Interviewer: The target, a bacterial ArsR-type helix-turn-helix protein, reads: MIYFNSGDQLLKFFEALSNPQRLKIIAVLSEGKQYVSQLARELNMSRPLLYLHLQKLEEANLVSSDMEILESGKAAKYYMLNSFNYEINEELIFKLASTLTMKKKN

The starting design, a 70-residue minibinder, reads: SRQEEFEEFLERTYEKFEKFAERKSGGDIEKYAKLFKEFEKFLERMQKKFENNPEFDTEEGMEEFEEEFQ

Folding the sequences together gives this model.
Amino acid sequence: MIYFNSGDQLLKFFEALSNPQRLKIIAVLSEGKQYVSQLARELNMSRPLLYLHLQKLEEANLVSSDMEILESGKAAKYYMLNSFNYEINEELIFKLASTLTMKKKN
Amino acid sequence: SRQEEFEEFLERTYEKFEKFAERKSGGDIEKYAKLFKEFEKFLERMQKKFENNPEFDTEEGMEEFEEEFQ
């Protein structure tokens, strides 16, 4: 999917990208899918904090996840990048602004 | 620091959740995935509480975890 259906969807996209750690997550995932443990080690980030960032990226449809059973018998979750190439300009903002409902976070 | 205390709190709940979920799911990946989804909601709630309340009490957060995941 290559377009936004609402201003709130557009705002979620900007919020997701507006963080240096999330940009780094995207950069790592652009090279291929990663288990959460691998991402955490690569980014020197605790797993719970990484999950919070990944949730923001998922809300913006920038990443997808799935779960699998490893040879050890333990469940493992991995993430992959949803490729994106959006054009952001004033026409898009004009078109979607009237549908905004989200309030600025205090 | 308060940020370090919050991150340590989250790590503790993550470790406890993994043990809980392994026991509860009994090797069933679909059960584990459903439990993990609930834990992700818990993490998001804790982050919002921490962001919105500079006096967030991690012991109260741990009590909430234990009520939800026992």

Where do they meet?

Designer: The binder's first two helices cover a helical stretch of the target from Arg47 to Glu59, the adjoining loop residue Ser46, and strands carrying Met67, Ile69, Ala75 and Lys77. All structures and binding outcomes here are computed, and none has been tested by experiment.

Interviewer: What does Leu43 to Ala do in the binder's second helix?

Designer: It is predicted to impair binding. Leu43 only grazes the target's Pro48, Tyr51 and Leu52, yet with alanine the complex cannot be placed reliably. The leucine may fill more useful space than its light contacts suggest.

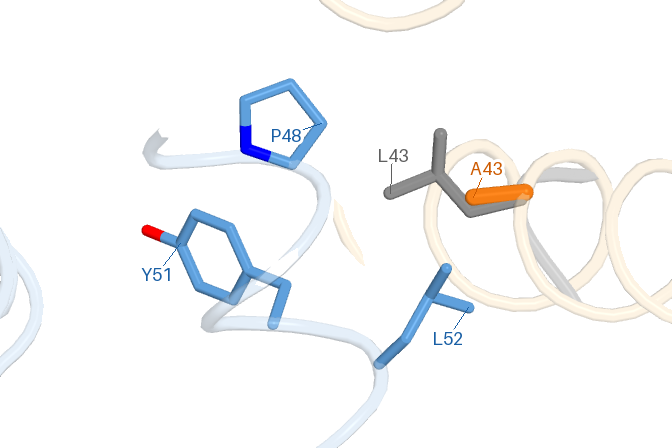
Leu43 to Ala, overlaid on the earlier pose near the target's Pro48, Tyr51 and Leu52, with the old side chain gray, the new one orange and target residues blue. Here and below, any dashes link polar atoms that lie close in one sampled model; the text goes by what most predictions agree on, which may be fewer bonds.

Interviewer: And Glu11 to Asp, in the first helix?

Designer: That is predicted to be harmless, so the working design, our best so far, stays. Glu11 forms a salt bridge with the target's Arg47 and rests on Pro48, while the shorter aspartate just brushes Ser46 and Pro48. The bridge seems dispensable, though new packing of binder Leu43 on target Leu52 may compensate.

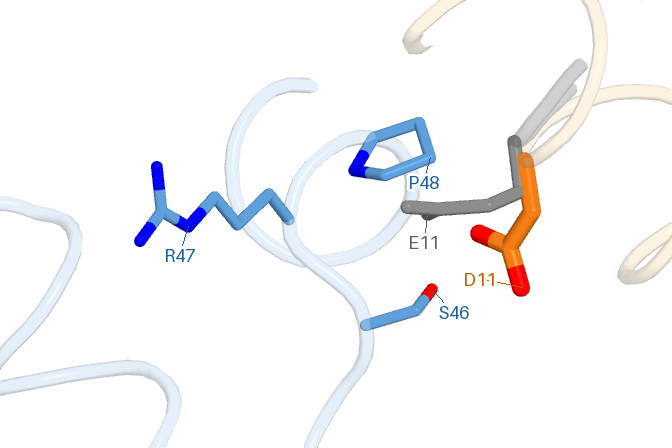
Glu11 to Asp, with the target's Ser46, Arg47 and Pro48.

Interviewer: How about Glu51 to Ala, in the second helix?

Designer: Predicted binding hardly changes. The glutamate scarcely reaches the target's Lys105 and alanine has no lasting contact, so there is probably little to lose.

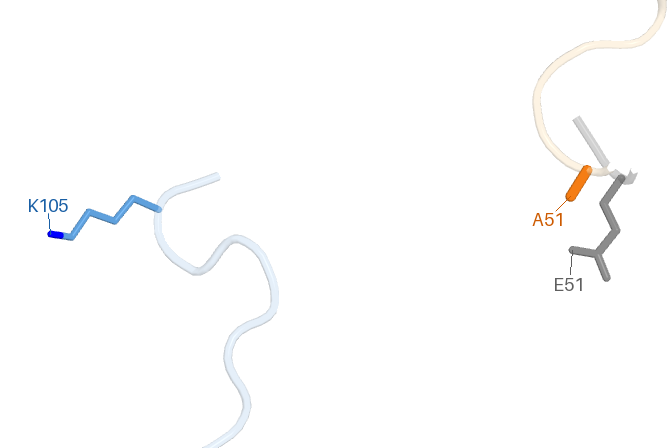
Glu51 to Ala, with the target's Lys105.

Interviewer: What about Glu11 to Arg?

Designer: This candidate is predicted to be harmful and has no dependable pose. A long, positive side chain replaces the partner of the target's Arg47, so repulsion or crowding could be responsible.

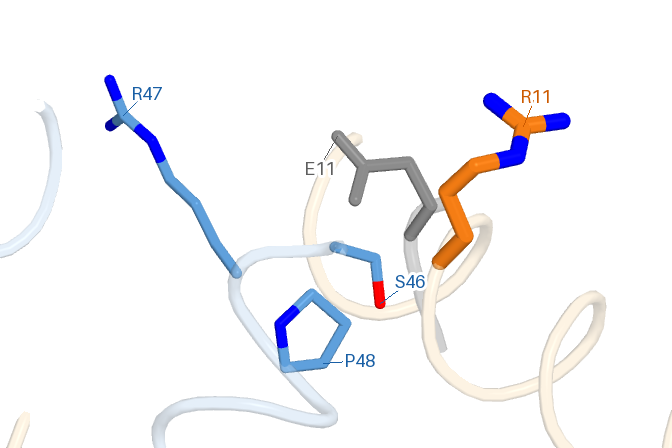
Glu11 to Arg, with the target's Ser46, Arg47 and Pro48.

Interviewer: How does Ile29 to Asp fare, in the second helix?

Designer: It is predicted to impair binding. Ile29 lies against the target's strand residues Met67, Glu68 and Ile69, and with aspartate the docking becomes uncertain. A negative charge likely suits neither that largely greasy patch nor Glu68.

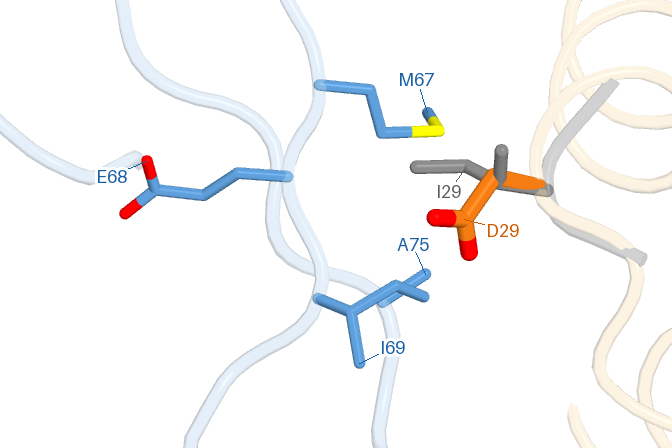
Ile29 to Asp, overlaid on the earlier pose by the target's Met67, Glu68, Ile69 and Ala75.

Interviewer: And Tyr14 to Lys, in the first helix?

Designer: The prediction is that it harms binding. The tyrosine ring nestles against the target's Arg47, Pro48 and Tyr51, whereas lysine yields no trustworthy arrangement. It presumably gives up a broad packing surface while bringing positive charge near Arg47.

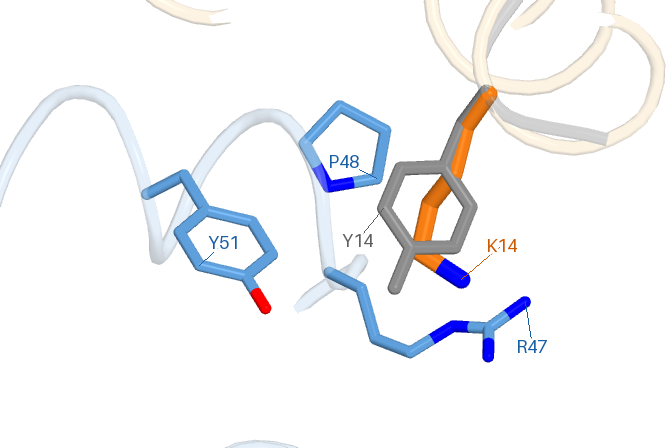
Tyr14 to Lys, overlaid on the earlier pose by the target's Arg47, Pro48 and Tyr51.

Interviewer: What happens with Glu7 to Tyr, in the same helix?

Designer: That is predicted to be harmful. Glu7 only skims the target's Leu49, and the tyrosine candidate has no reliable placement. So light a contact doesn't explain the result.

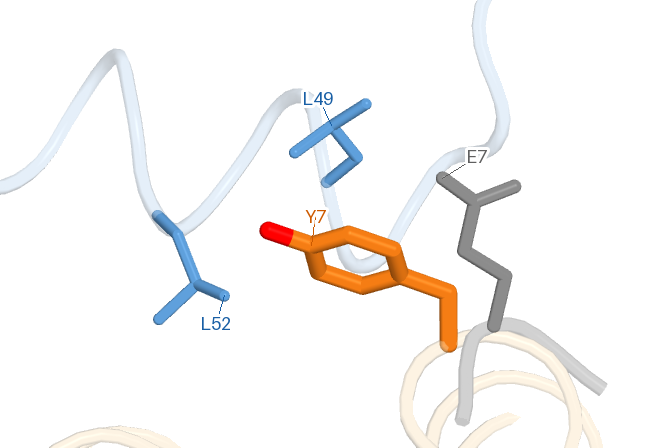
Glu7 to Tyr, with the target's Leu49 and Leu52.

Interviewer: And Ile29 to Phe?

Designer: Binding is predicted to be impaired, and the pose is uncertain. Phenylalanine is hydrophobic, like isoleucine, so the target's surface from Met67 to Ile69 seems to select for size and shape too.

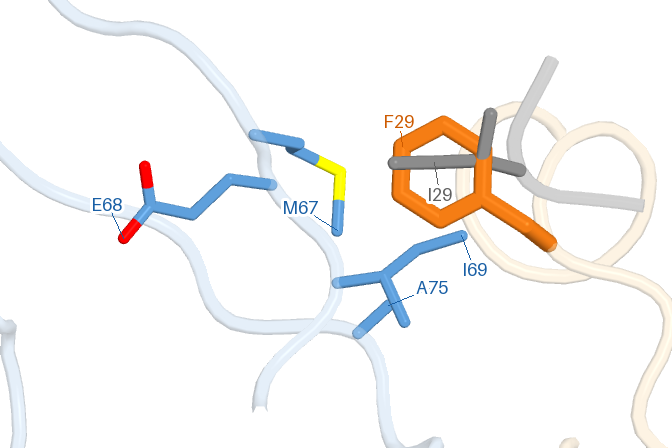
Ile29 to Phe, with the target's Met67, Glu68, Ile69 and Ala75.

Interviewer: What does Glu18 to Trp do in the first helix?

Designer: It is predicted to be harmless, with no real gain. A salt bridge to the target's Arg47 gives way to glancing contact with Tyr51 and Ala75. Meanwhile binder Tyr32 picks up target Ile69, and binder Phe36 picks up target Lys77, perhaps offsetting the loss. The working design is still the starting one.

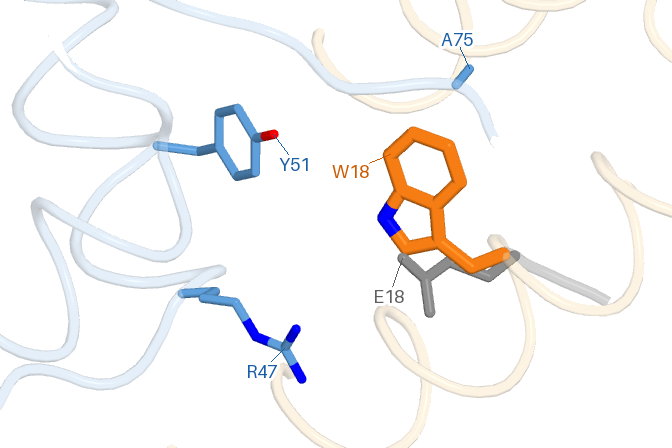
Glu18 to Trp, with the target's Arg47, Tyr51 and Ala75.

Interviewer: How about Glu44 to Gln, in the second helix?

Designer: This is predicted to improve binding, and it enters the working design. Glu44 sits near the target's Glu59, negative against negative. Glutamine, similar in size but neutral, hydrogen bonds to it instead, plausibly turning repulsion into attraction. Binder Phe36 and Leu43 also gain packing on target Lys77 and Leu52, respectively.

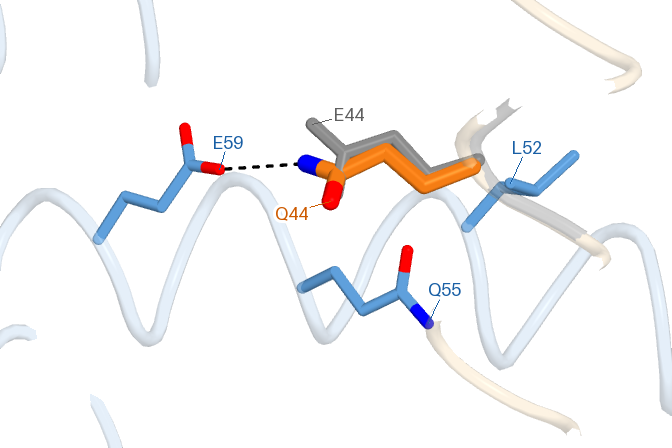
Glu44 to Gln, with the target's Leu52, Gln55 and Glu59.

Interviewer: And Glu60 to Ala, in the third helix?

Designer: Predicted binding stays about level, and the substitution isn't kept. Neither residue makes sustained contact with the target.

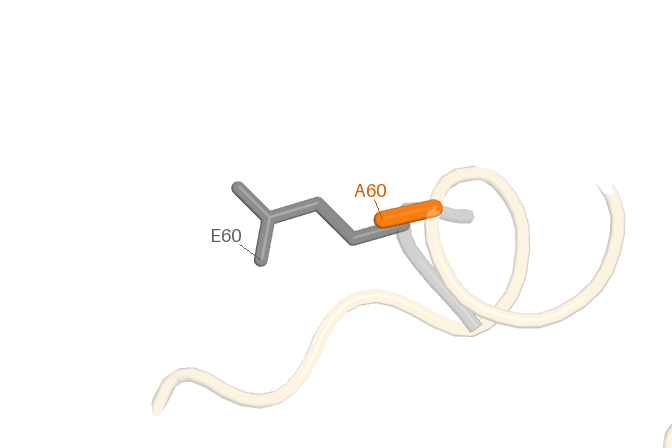
Glu60 to Ala, with no target residue near enough to draw.

Interviewer: What about Glu11 to Tyr?

Designer: It is predicted to be harmful. In the current working design, Glu11 only brushes the target's Ser46, Arg47 and Pro48, and tyrosine leaves the docking unresolved. Since arginine also does poorly here, bulk may be the shared problem.

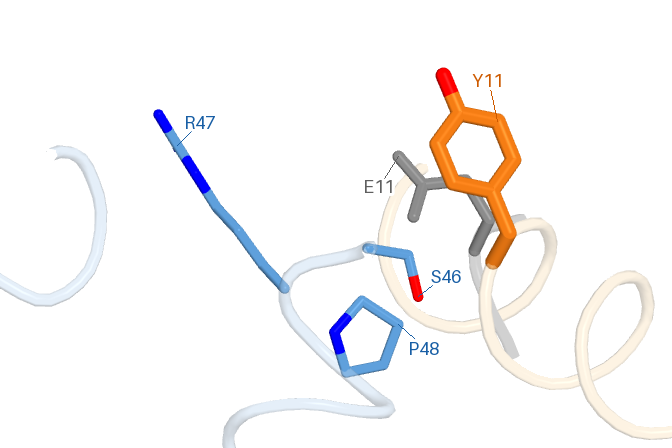
Glu11 to Tyr, with the target's Ser46, Arg47 and Pro48.

Interviewer: And Glu11 to Asn?

Designer: That is predicted to be helpful, and it joins Gln44 in the working design. Asparagine replaces those faint contacts with a hydrogen bond to the target's Ser46, although binder Phe36 loses its packing on target Lys77. Similarly sized aspartate brings no gain in the starting design, so the neutral amide may matter as well as the short reach.

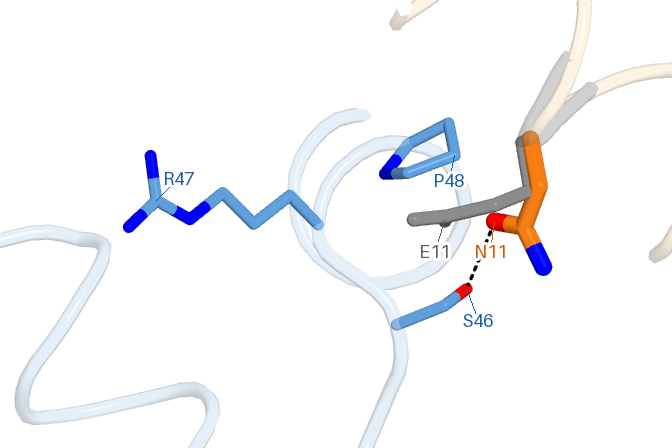
Glu11 to Asn, with the target's Ser46, Arg47 and Pro48.

Interviewer: How does Glu40 to Asp fare, in the second helix?

Designer: It is predicted to impair binding severely. Glu40 makes a salt bridge with the target's Lys77 and a backbone hydrogen bond with Gln55, while the aspartate candidate has no credible pose. The charge is unchanged, so the extra carbon probably supplies essential reach.

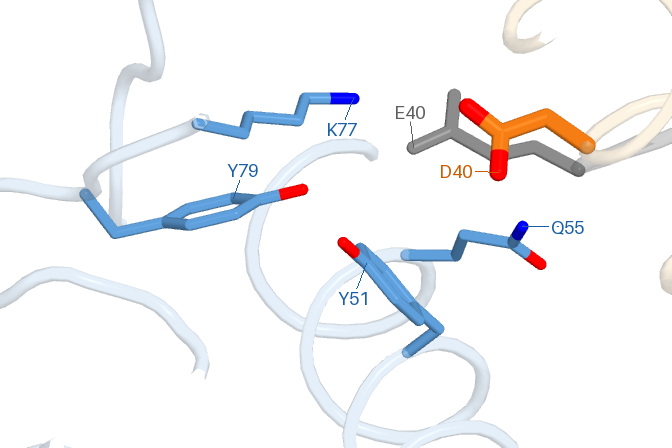
Glu40 to Asp, with the target's Tyr51, Gln55, Lys77 and Tyr79.

Interviewer: What about Ala33 to Ile, in that same helix?

Designer: This one is predicted to be very harmful. Alanine scarcely meets the target's Met67, and isoleucine packs against both Met67 and Ala75. But binder Ile29 trades target Met67 and Glu68 for Lys74, and binder Tyr14 comes off target Tyr51. The added bulk seems to push its neighbours out of position.

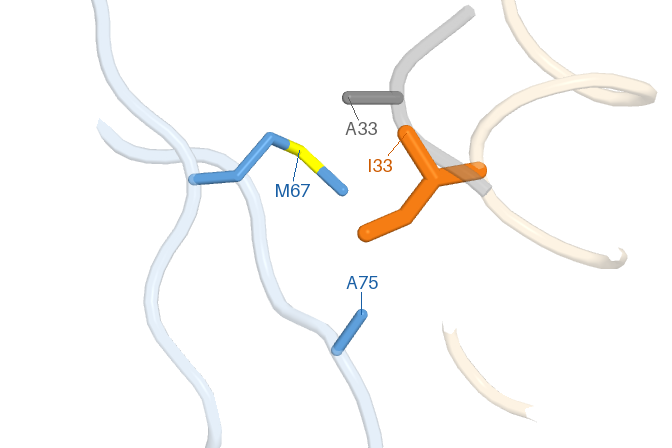
Ala33 to Ile, with the target's Met67 and Ala75.

Interviewer: And Phe36 to Leu, one turn along?

Designer: It is predicted to improve binding greatly, and it is kept. Phe36 at this stage packs only on the target's Tyr51, while leucine contacts both Tyr51 and Lys77. Binder Glu40 also settles against Tyr51, as binder Tyr14 leaves it. The smaller, branched side chain may let the second helix seat more snugly.

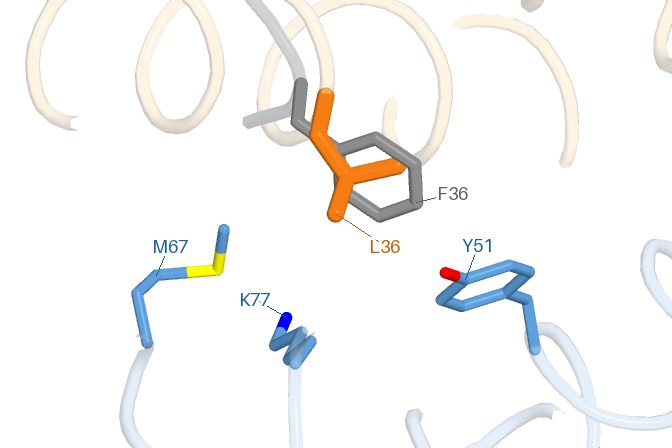
Phe36 to Leu, with the target's Tyr51, Met67 and Lys77.

Interviewer: Which design comes out best overall?

Designer: The one combining Glu44 to Gln, Glu11 to Asn and Phe36 to Leu. It is predicted to bind far better than the starting design, with a confidently modelled interface.

Its sequence is: SRQEEFEEFLNRTYEKFEKFAERKSGGDIEKYAKLLKEFEKFLQRMQKKFENNPEFDTEEGMEEFEEEFQ

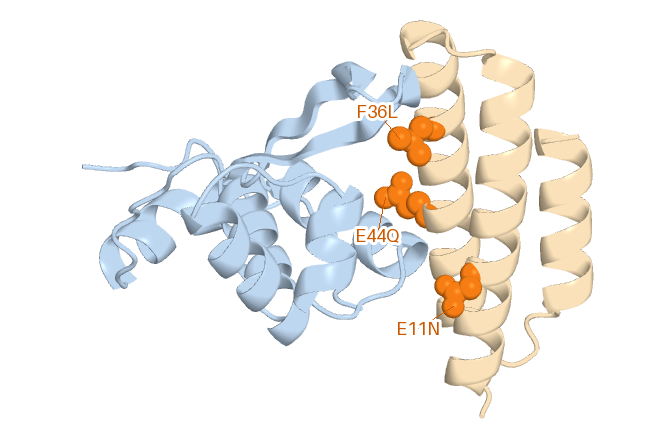
The final complex, with the target pale blue, the binder pale orange and the side chains that differ from the start as orange spheres.

Interviewer: So what does this target want from a binder?

Designer: The predictions favor well-fitted hydrophobic side chains along the binder's second helix: Ile29 on the target's strand around Met67, Leu36 against Tyr51 and Lys77, and Leu43 over Pro48, Tyr51 and Leu52, with a small residue at 33. Binder Tyr32 also rests on target Met67 and Ala75, though no candidate tests it. On the first helix, they favor keeping Tyr14 against the target's Arg47 and Pro48.

Among the binder's polar residues, they favor Glu40 for reaching target Lys77, and neutral amides at 11 and 44 for hydrogen bonding to target Ser46 and Glu59. They argue against large side chains at binder positions 11 and 33, tyrosine at 7, lysine at 14, an acid or aromatic ring at 29, shorter side chains at 40 or 43, and a negative charge facing the target's Glu59.